# Reading side-chain swaps in a minibinder for a bS18 acetyltransferase

The target is [ribosomal protein bS18]-alanine N-acetyltransferase from Neptunicella marina: MSYANFLSCLSGKYFAFVAYQNEQLVGLYLAHQVLDELTLIEVGVAPEYRGKGYGKALMQHFEQQGVKRGAQQFWLEVRESNHIAIALYQSLDFSEIEIRKNYYPSENGHENAVVMSKFTF

The starting binder has 65 residues: MDIFKKYFGISQEEFIEQLKKAKDPDEFLFKKLKEYRRLAGGFTFEEAKELLEIVEFAYKILKSQ

Modelled complex:
Amino acid sequence: MSYANFLSCLSGKYFAFVAYQNEQLVGLYLAHQVLDELTLIEVGVAPEYRGKGYGKALMQHFEQQGVKRGAQQFWLEVRESNHIAIALYQSLDFSEIEIRKNYYPSENGHENAVVMSKFTF
Amino acid sequence: MDIFKKYFGISQEEFIEQLKKAKDPDEFLFKKLKEYRRLAGGFTFEEAKELLEIVEFAYKILKSQ
Repeated sequence: MSYANFLSCLSGKYFAFVAYQNEQLVGLYLAHQVLDELTLIEVGVAPEYRGKGYGKALMQHFEQQGVKRGAQQFWLEVRESNHIAIALYQSLDFSEIEIRKNYYPSENGHENAVVMSKFTF
Repeated sequence: MDIFKKYFGISQEEFIEQLKKAKDPDEFLFKKLKEYRRLAGGFTFEEAKELLEIVEFAYKILKSQ
């Protein structure tokens, strides 16, 4: 799987990578850095490549890029009901830090967000 | 469809104007992306691609100033 730096010519506090397998778009992520903290804004795997470990690979690439860029802490937010994503992040040593009540709109009101974090050290 | 209207409720021209006038354009953009992520019911892969394009567009605007 190869990675392309989507924002390489436009660098600022954001970085983003797009991942390819056999010239097919597999996934992407978007990150935002302030000082030594990175927020994962989005990570996605193309539908036809889900369930094959590409989500974990993307997260590992994000973390490697973050360490290279001087990050000491990673942050993300996820719907409380997204048990698959939460399990993935926990397997990568992210820990639950906070519940933000009623953060996400949903069909019948709101859903909580789980705020998760990991230190690089 | 105007993707700025879809994601931020403003026209592309309004987005450009607000971005150029922001004291901290990076923070302006971050808040917009976080607001969208909060309001979307769930992200499709296509929506994620559009978000990357919006960030690229914003940085091209700022670079041209």

The site is mostly strands, bordered by loops. The binder's helix 3 lies against target Y14, I41 and E77, while helix 4 covers target F6, L7, A16, L28 and L30. All structures and binding effects here come from computation, not from experiments. Each variant is compared with the parent sequence, meaning the best design so far, and swaps always name binder residues.

## 1. A48->G and L51->I

Would these helix 4 swaps make a better binder? Probably, yes, and the variant becomes the parent sequence.

A48 rested on target L28 and E42, which glycine only grazes, while I51 newly brushes target L30. Binder Y59 gains a hydrogen bond to the backbone of target Y14, but binder R37 loses its salt bridge to target E42. Removing a methyl group may let the helix settle differently, though neither swap is tested alone.

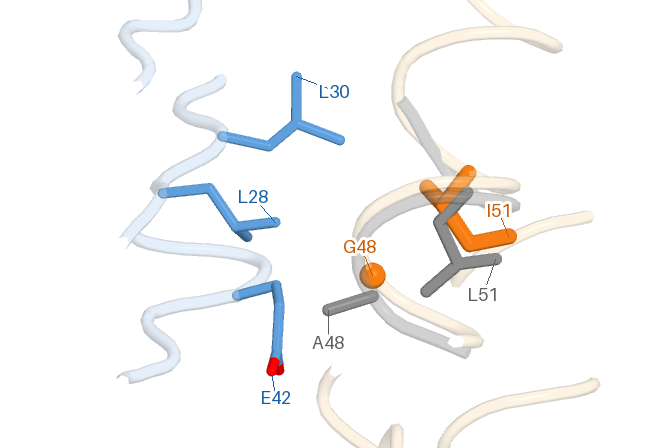
A48->G and L51->I near target L28, L30 and E42, with old side chains gray, new ones orange and target residues blue. These views use one predicted model apiece and draw its polar contacts as dashes; the description keeps to bonds found in a majority of the models.

## 2. K60->R

Imagine changing only K60->R, in helix 4. How would affinity compare? It is predicted to be about the same, so the parent sequence stays.

Lysine had no steady contact, and arginine merely skims target L10. Exchanging positive charges at the rim seems to matter little.

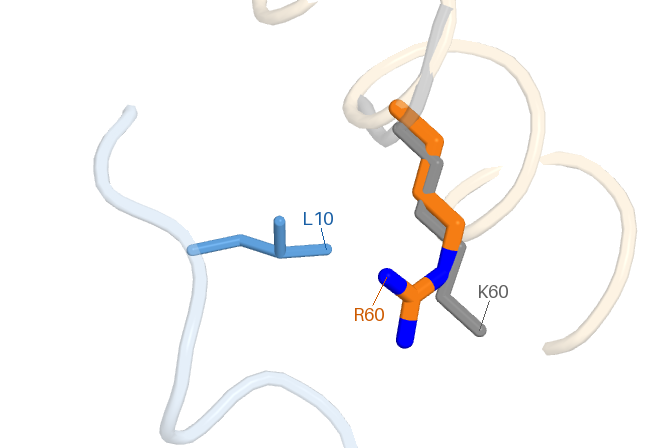
K60->R beside target L10.

## 3. D26->Q, R37->K, L52->I and Y59->Q

What is the expected outcome of these four swaps? Probably improved binding, and all four carry forward.

In helix 3, Q26 keeps the aspartate's contacts and adds packing on target Y14. K37 still hydrogen-bonds to the backbone of target I41, but loses arginine's bonds to target E77 and Y104. In helix 4, I52 meets the same target F6, A16, L28 and L30 as leucine did. Q59 keeps only target L10 among tyrosine's partners, while binder I51 and K60 now pack on target L30 and L10 respectively. These mixed changes single out no cause.

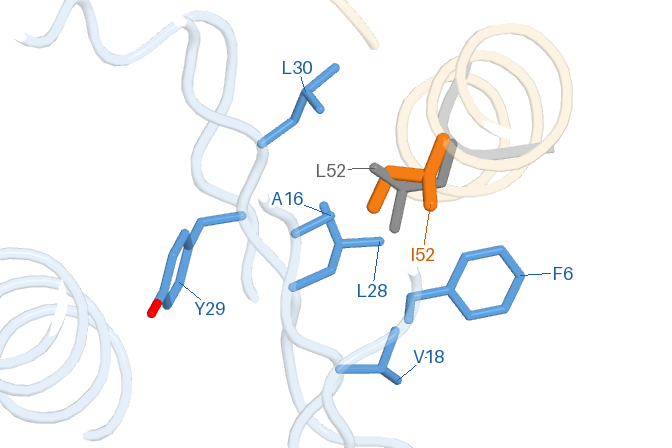
L52->I among target F6, A16, L28 and L30.

## 4. L39->R

What does L39->R, in helix 3, do to binding? The model predicts a large reduction, and L39 stays.

Both side chains only graze target P105, so local contacts do not explain the drop. Elsewhere, binder L29 leaves target Y14 and binder K34 loses its salt bridge to target E77, hinting at an indirect disturbance.

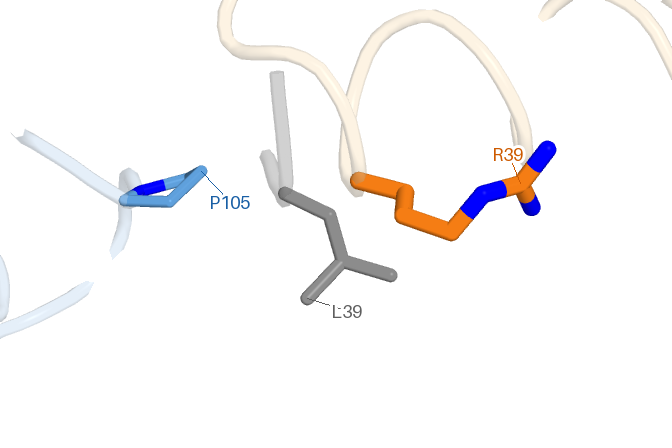
L39->R near target P105.

## 5. G48->M and I52->W

Would these helix 4 swaps be worth keeping? No, predicted binding declines sharply.

M48 reaches target L28, E42, V43 and G44, where glycine made little contact. W52 keeps target F6 but trades A16, L28 and L30 for V18, and the binder shifts. The added bulk probably prevents close seating against the strands.

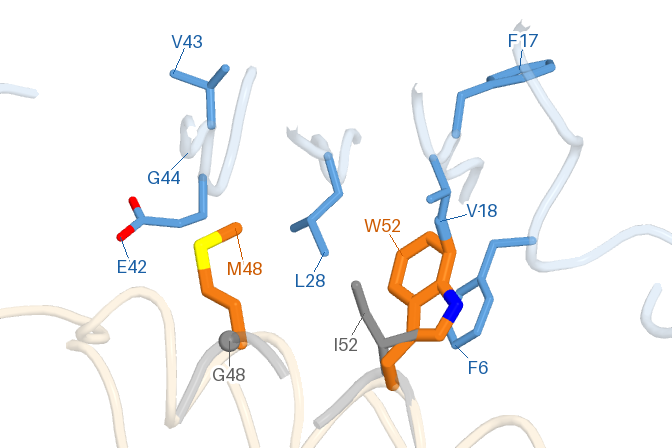
G48->M and I52->W near target F6, V18, L28 and E42, with the old binder laid onto the new pose.

## 6. L29->W, G41->M, E56->M and K60->W

What happens to affinity with these four swaps? It is predicted to fall steeply, and none is kept.

In the parent sequence, L29 packs on target Y14, the backbone of loop residue G41 hydrogen-bonds to target R79, and E56 and K60 both meet target L10. The model cannot place this variant reliably, so its new contacts are unknown and no one swap can be blamed.

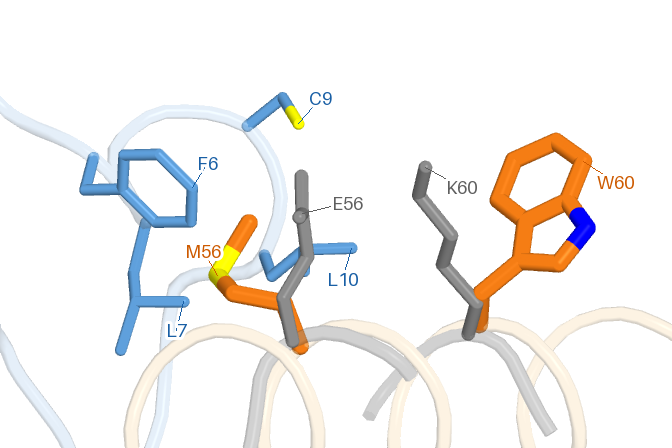
E56->M and K60->W near target F6, L7, C9 and L10, with the variant laid onto the earlier design's pose.

## 7. L29->F

Would L29->F, in helix 3, make a better binder? Probably not; it looks far worse and is dropped.

Leucine packed on target Y14, whereas phenylalanine finds no steady partner. The binder shifts, and its Q26 and F30 lose their backbone hydrogen bonds to target Y14. A rigid ring may fit poorly where branched leucine sat.

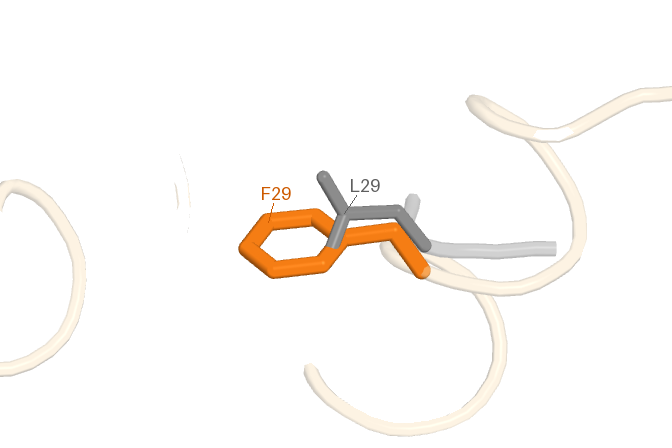
L29->F, with the old binder laid onto the new pose and no target residue close enough to draw.

## 8. G41->D, F43->W, K49->Y and E56->V

Imagine these two loop swaps and two helix 4 swaps together. How would affinity compare? It is expected to be much lower, so the parent sequence stands.

No trustworthy pose emerges. Previously, G41 bonded to target R79, F43 rested on target E42, K49 on target L25 and L28, and E56 on target F6, L7 and L10. Glycine allows backbone turns that other residues resist, so losing it could matter, but it is only one suspect.

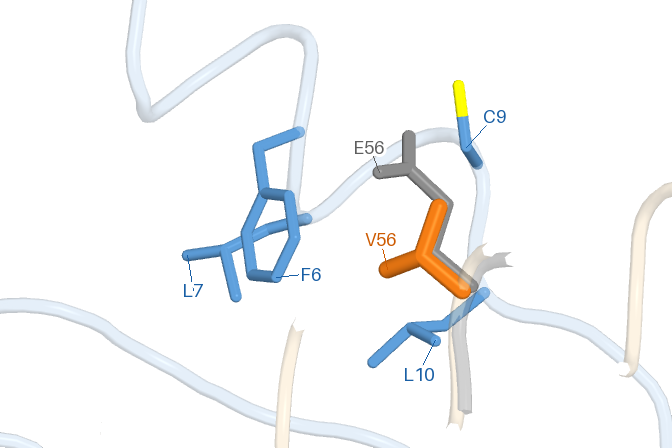
E56->V near target F6, L7, C9 and L10.

## 9. F45->R and G48->E

What is the expected outcome of these helix 4 swaps? Probably greatly diminished binding, and both are discarded.

F45 covered target L25 through L28 and G44 through P47. In a shifted pose, arginine touches only target P47 and the like-charged R50. E48 forms a salt bridge with that R50 but also approaches negative target E42. One new ion pair apparently cannot repay lost aromatic packing and two repulsions.

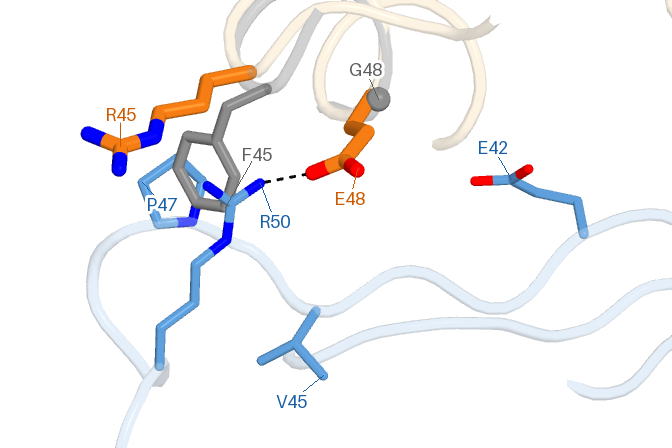
F45->R and G48->E near target E42, P47 and R50, with the old binder laid onto the new pose.

## 10. I52->Y

What does I52->Y alone do to binding? A large reduction is predicted, so isoleucine remains.

Tyrosine keeps target F6 and A16 but loses L28 and L30. Its helix 4 neighbours suffer too: binder K49 leaves target L28, and binder E56 leaves target F6 and L7. This nonpolar patch seems to have too little room for an aromatic ring.

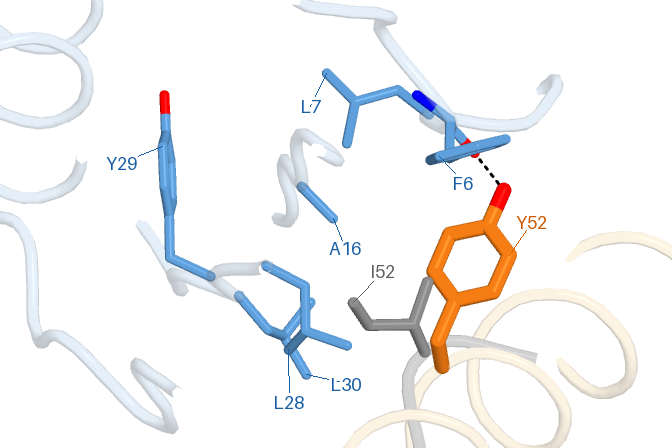
I52->Y among target F6, A16, L28 and L30.

## 11. K34->H, G41->M, Q59->L and K60->M

Would these swaps be worth adopting? No, computed binding is far weaker.

In the parent sequence, K34 pairs with target E77, G41 bonds to target R79, and Q59 and K60 pack on target L10. The variant's placement is too uncertain to show what replaces these contacts. Every variant replacing G41 has this problem, although each carries other swaps.

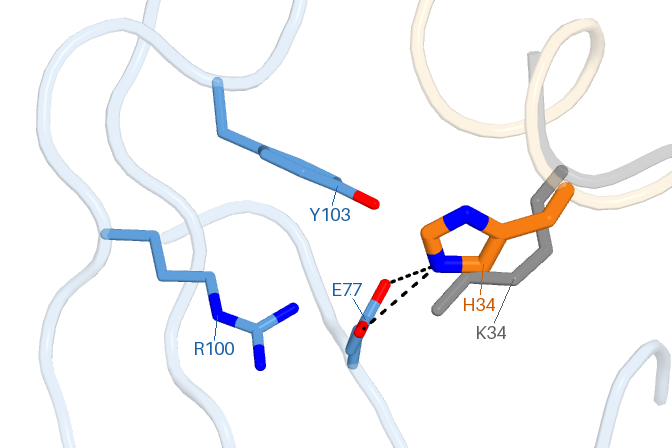
K34->H near target E77, R100 and Y103.

## 12. K34->N and I52->W

What happens to affinity when these swaps are introduced? Predicted affinity plunges, and the parent sequence is retained.

N34, in helix 3, gives up the salt bridge to target E77 and only brushes target I41. W52 loses all four of isoleucine's partners for target V18, and the binder moves. Given the tyrosine result, bulk at 52 is a plausible cause, though asparagine may contribute.

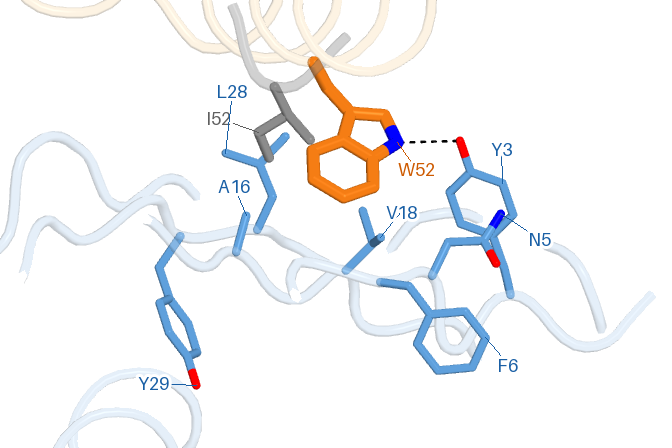
I52->W near target F6, A16, V18 and L28.

## 13. K37->A and I52->L

Would this pair make a better binder? Probably not; it looks much worse and is set aside.

Alanine cannot supply lysine's hydrogen bond to the backbone of target I41. In the shifted pose, L52 keeps target F6 and L28 but exchanges A16 and L30 for V18. Leucine reached all four partners in earlier designs, so its fit seems to depend on context.

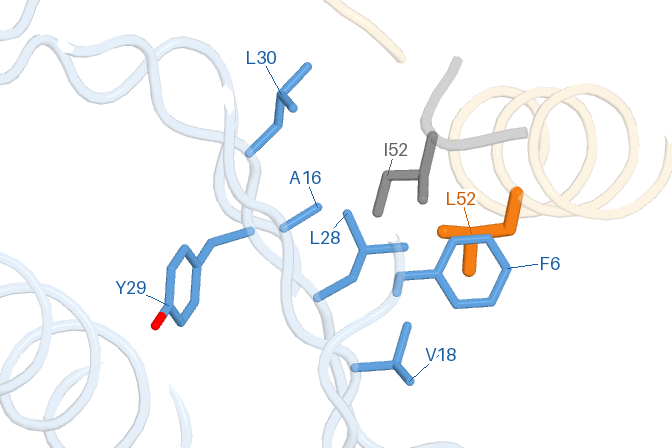
I52->L among target F6, A16, V18, L28 and L30.

## 14. I52->L and V55->L

Imagine leucine at both these helix 4 positions. How would affinity compare? It is modelled as far lower, and neither swap survives.

L52 holds target F6 and L28 but loses A16 and L30. L55 keeps target L30 while trading valine's contact with target Y14 for L7. Although the chemistry stays nonpolar, side chains that branch close to the backbone may fit better here.

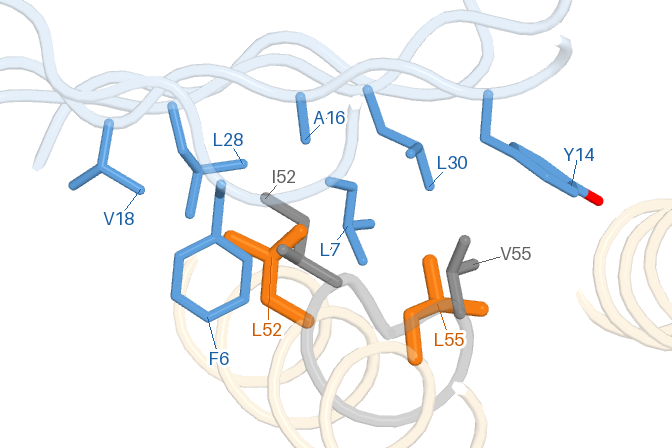
I52->L and V55->L near target F6, L7, Y14, A16, L28 and L30.

## 15. K34->M

What is the expected outcome of K34->M, in helix 3? Probably improved binding, and this variant becomes the parent sequence.

Lysine formed a salt bridge with target E77 but sat near positive target R100. Methionine packs on target I41 and E77 instead. A long, neutral side chain plausibly gains packing and avoids repulsion, together outweighing the ion pair.

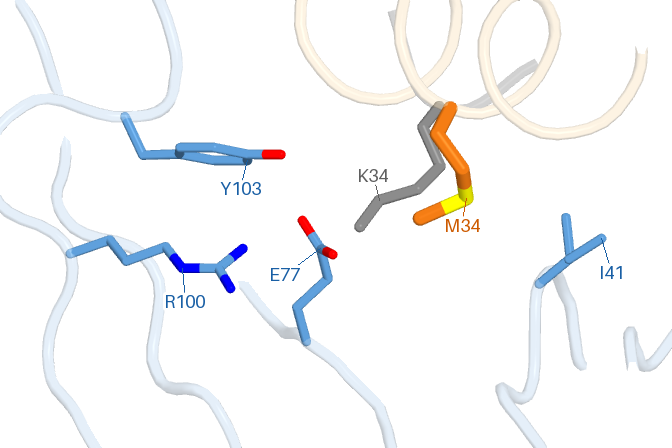
K34->M near target I41, E77, R100 and Y103.

## 16. L29->K

What does L29->K, in helix 3, do to binding? The prediction is a large reduction, so leucine stays.

Lysine still packs on target Y14, and binder F43 even gains target I41, so the contacts do not explain the loss. Partly burying a charge may be costly. With the phenylalanine result, this suggests both shape and nonpolar character matter here.

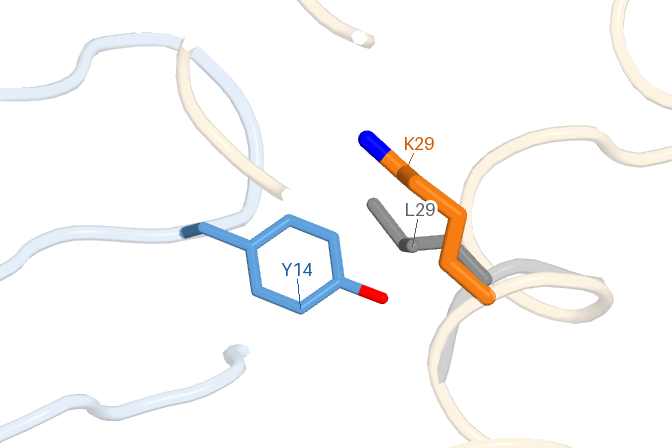
L29->K beside target Y14.

## What this target wants

The best design is variant 15, predicted to bind far better than the start, with a confidently modelled interface.

It carries D26->Q, K34->M, R37->K, A48->G, L51->I, L52->I and Y59->Q: MDIFKKYFGISQEEFIEQLKKAKDPQEFLFKKLMEYKRLAGGFTFEEGKEIIEIVEFAQKILKSQ

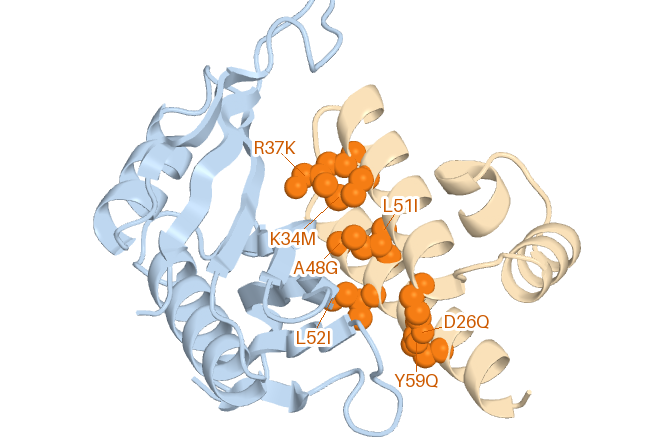
The final complex, with the target pale blue, the binder pale orange and side chains that differ from the start as orange spheres.

On helix 3, the predictions favor leucine at 29 against target Y14, flanked by backbone hydrogen bonds from binder Q26 and F30. They prefer long, neutral methionine at 34 against target I41 and E77. Binder K37, R38 and G41 add hydrogen bonds to target I41, Y103 and R79 respectively.

On helix 4, they favor aromatic F45, tiny G48 and compact, branched I51, I52 and V55 over the patch around target L28 and L30, although most of this evidence comes from combined swaps. Position 60 accepts lysine or arginine.

The predictions argue against aromatic rings at 29 or 52, lysine at 29 and arginine at 39. Less certainly, they discourage replacing G41, charging 45, enlarging 48 or 55, and shortening 37 to alanine.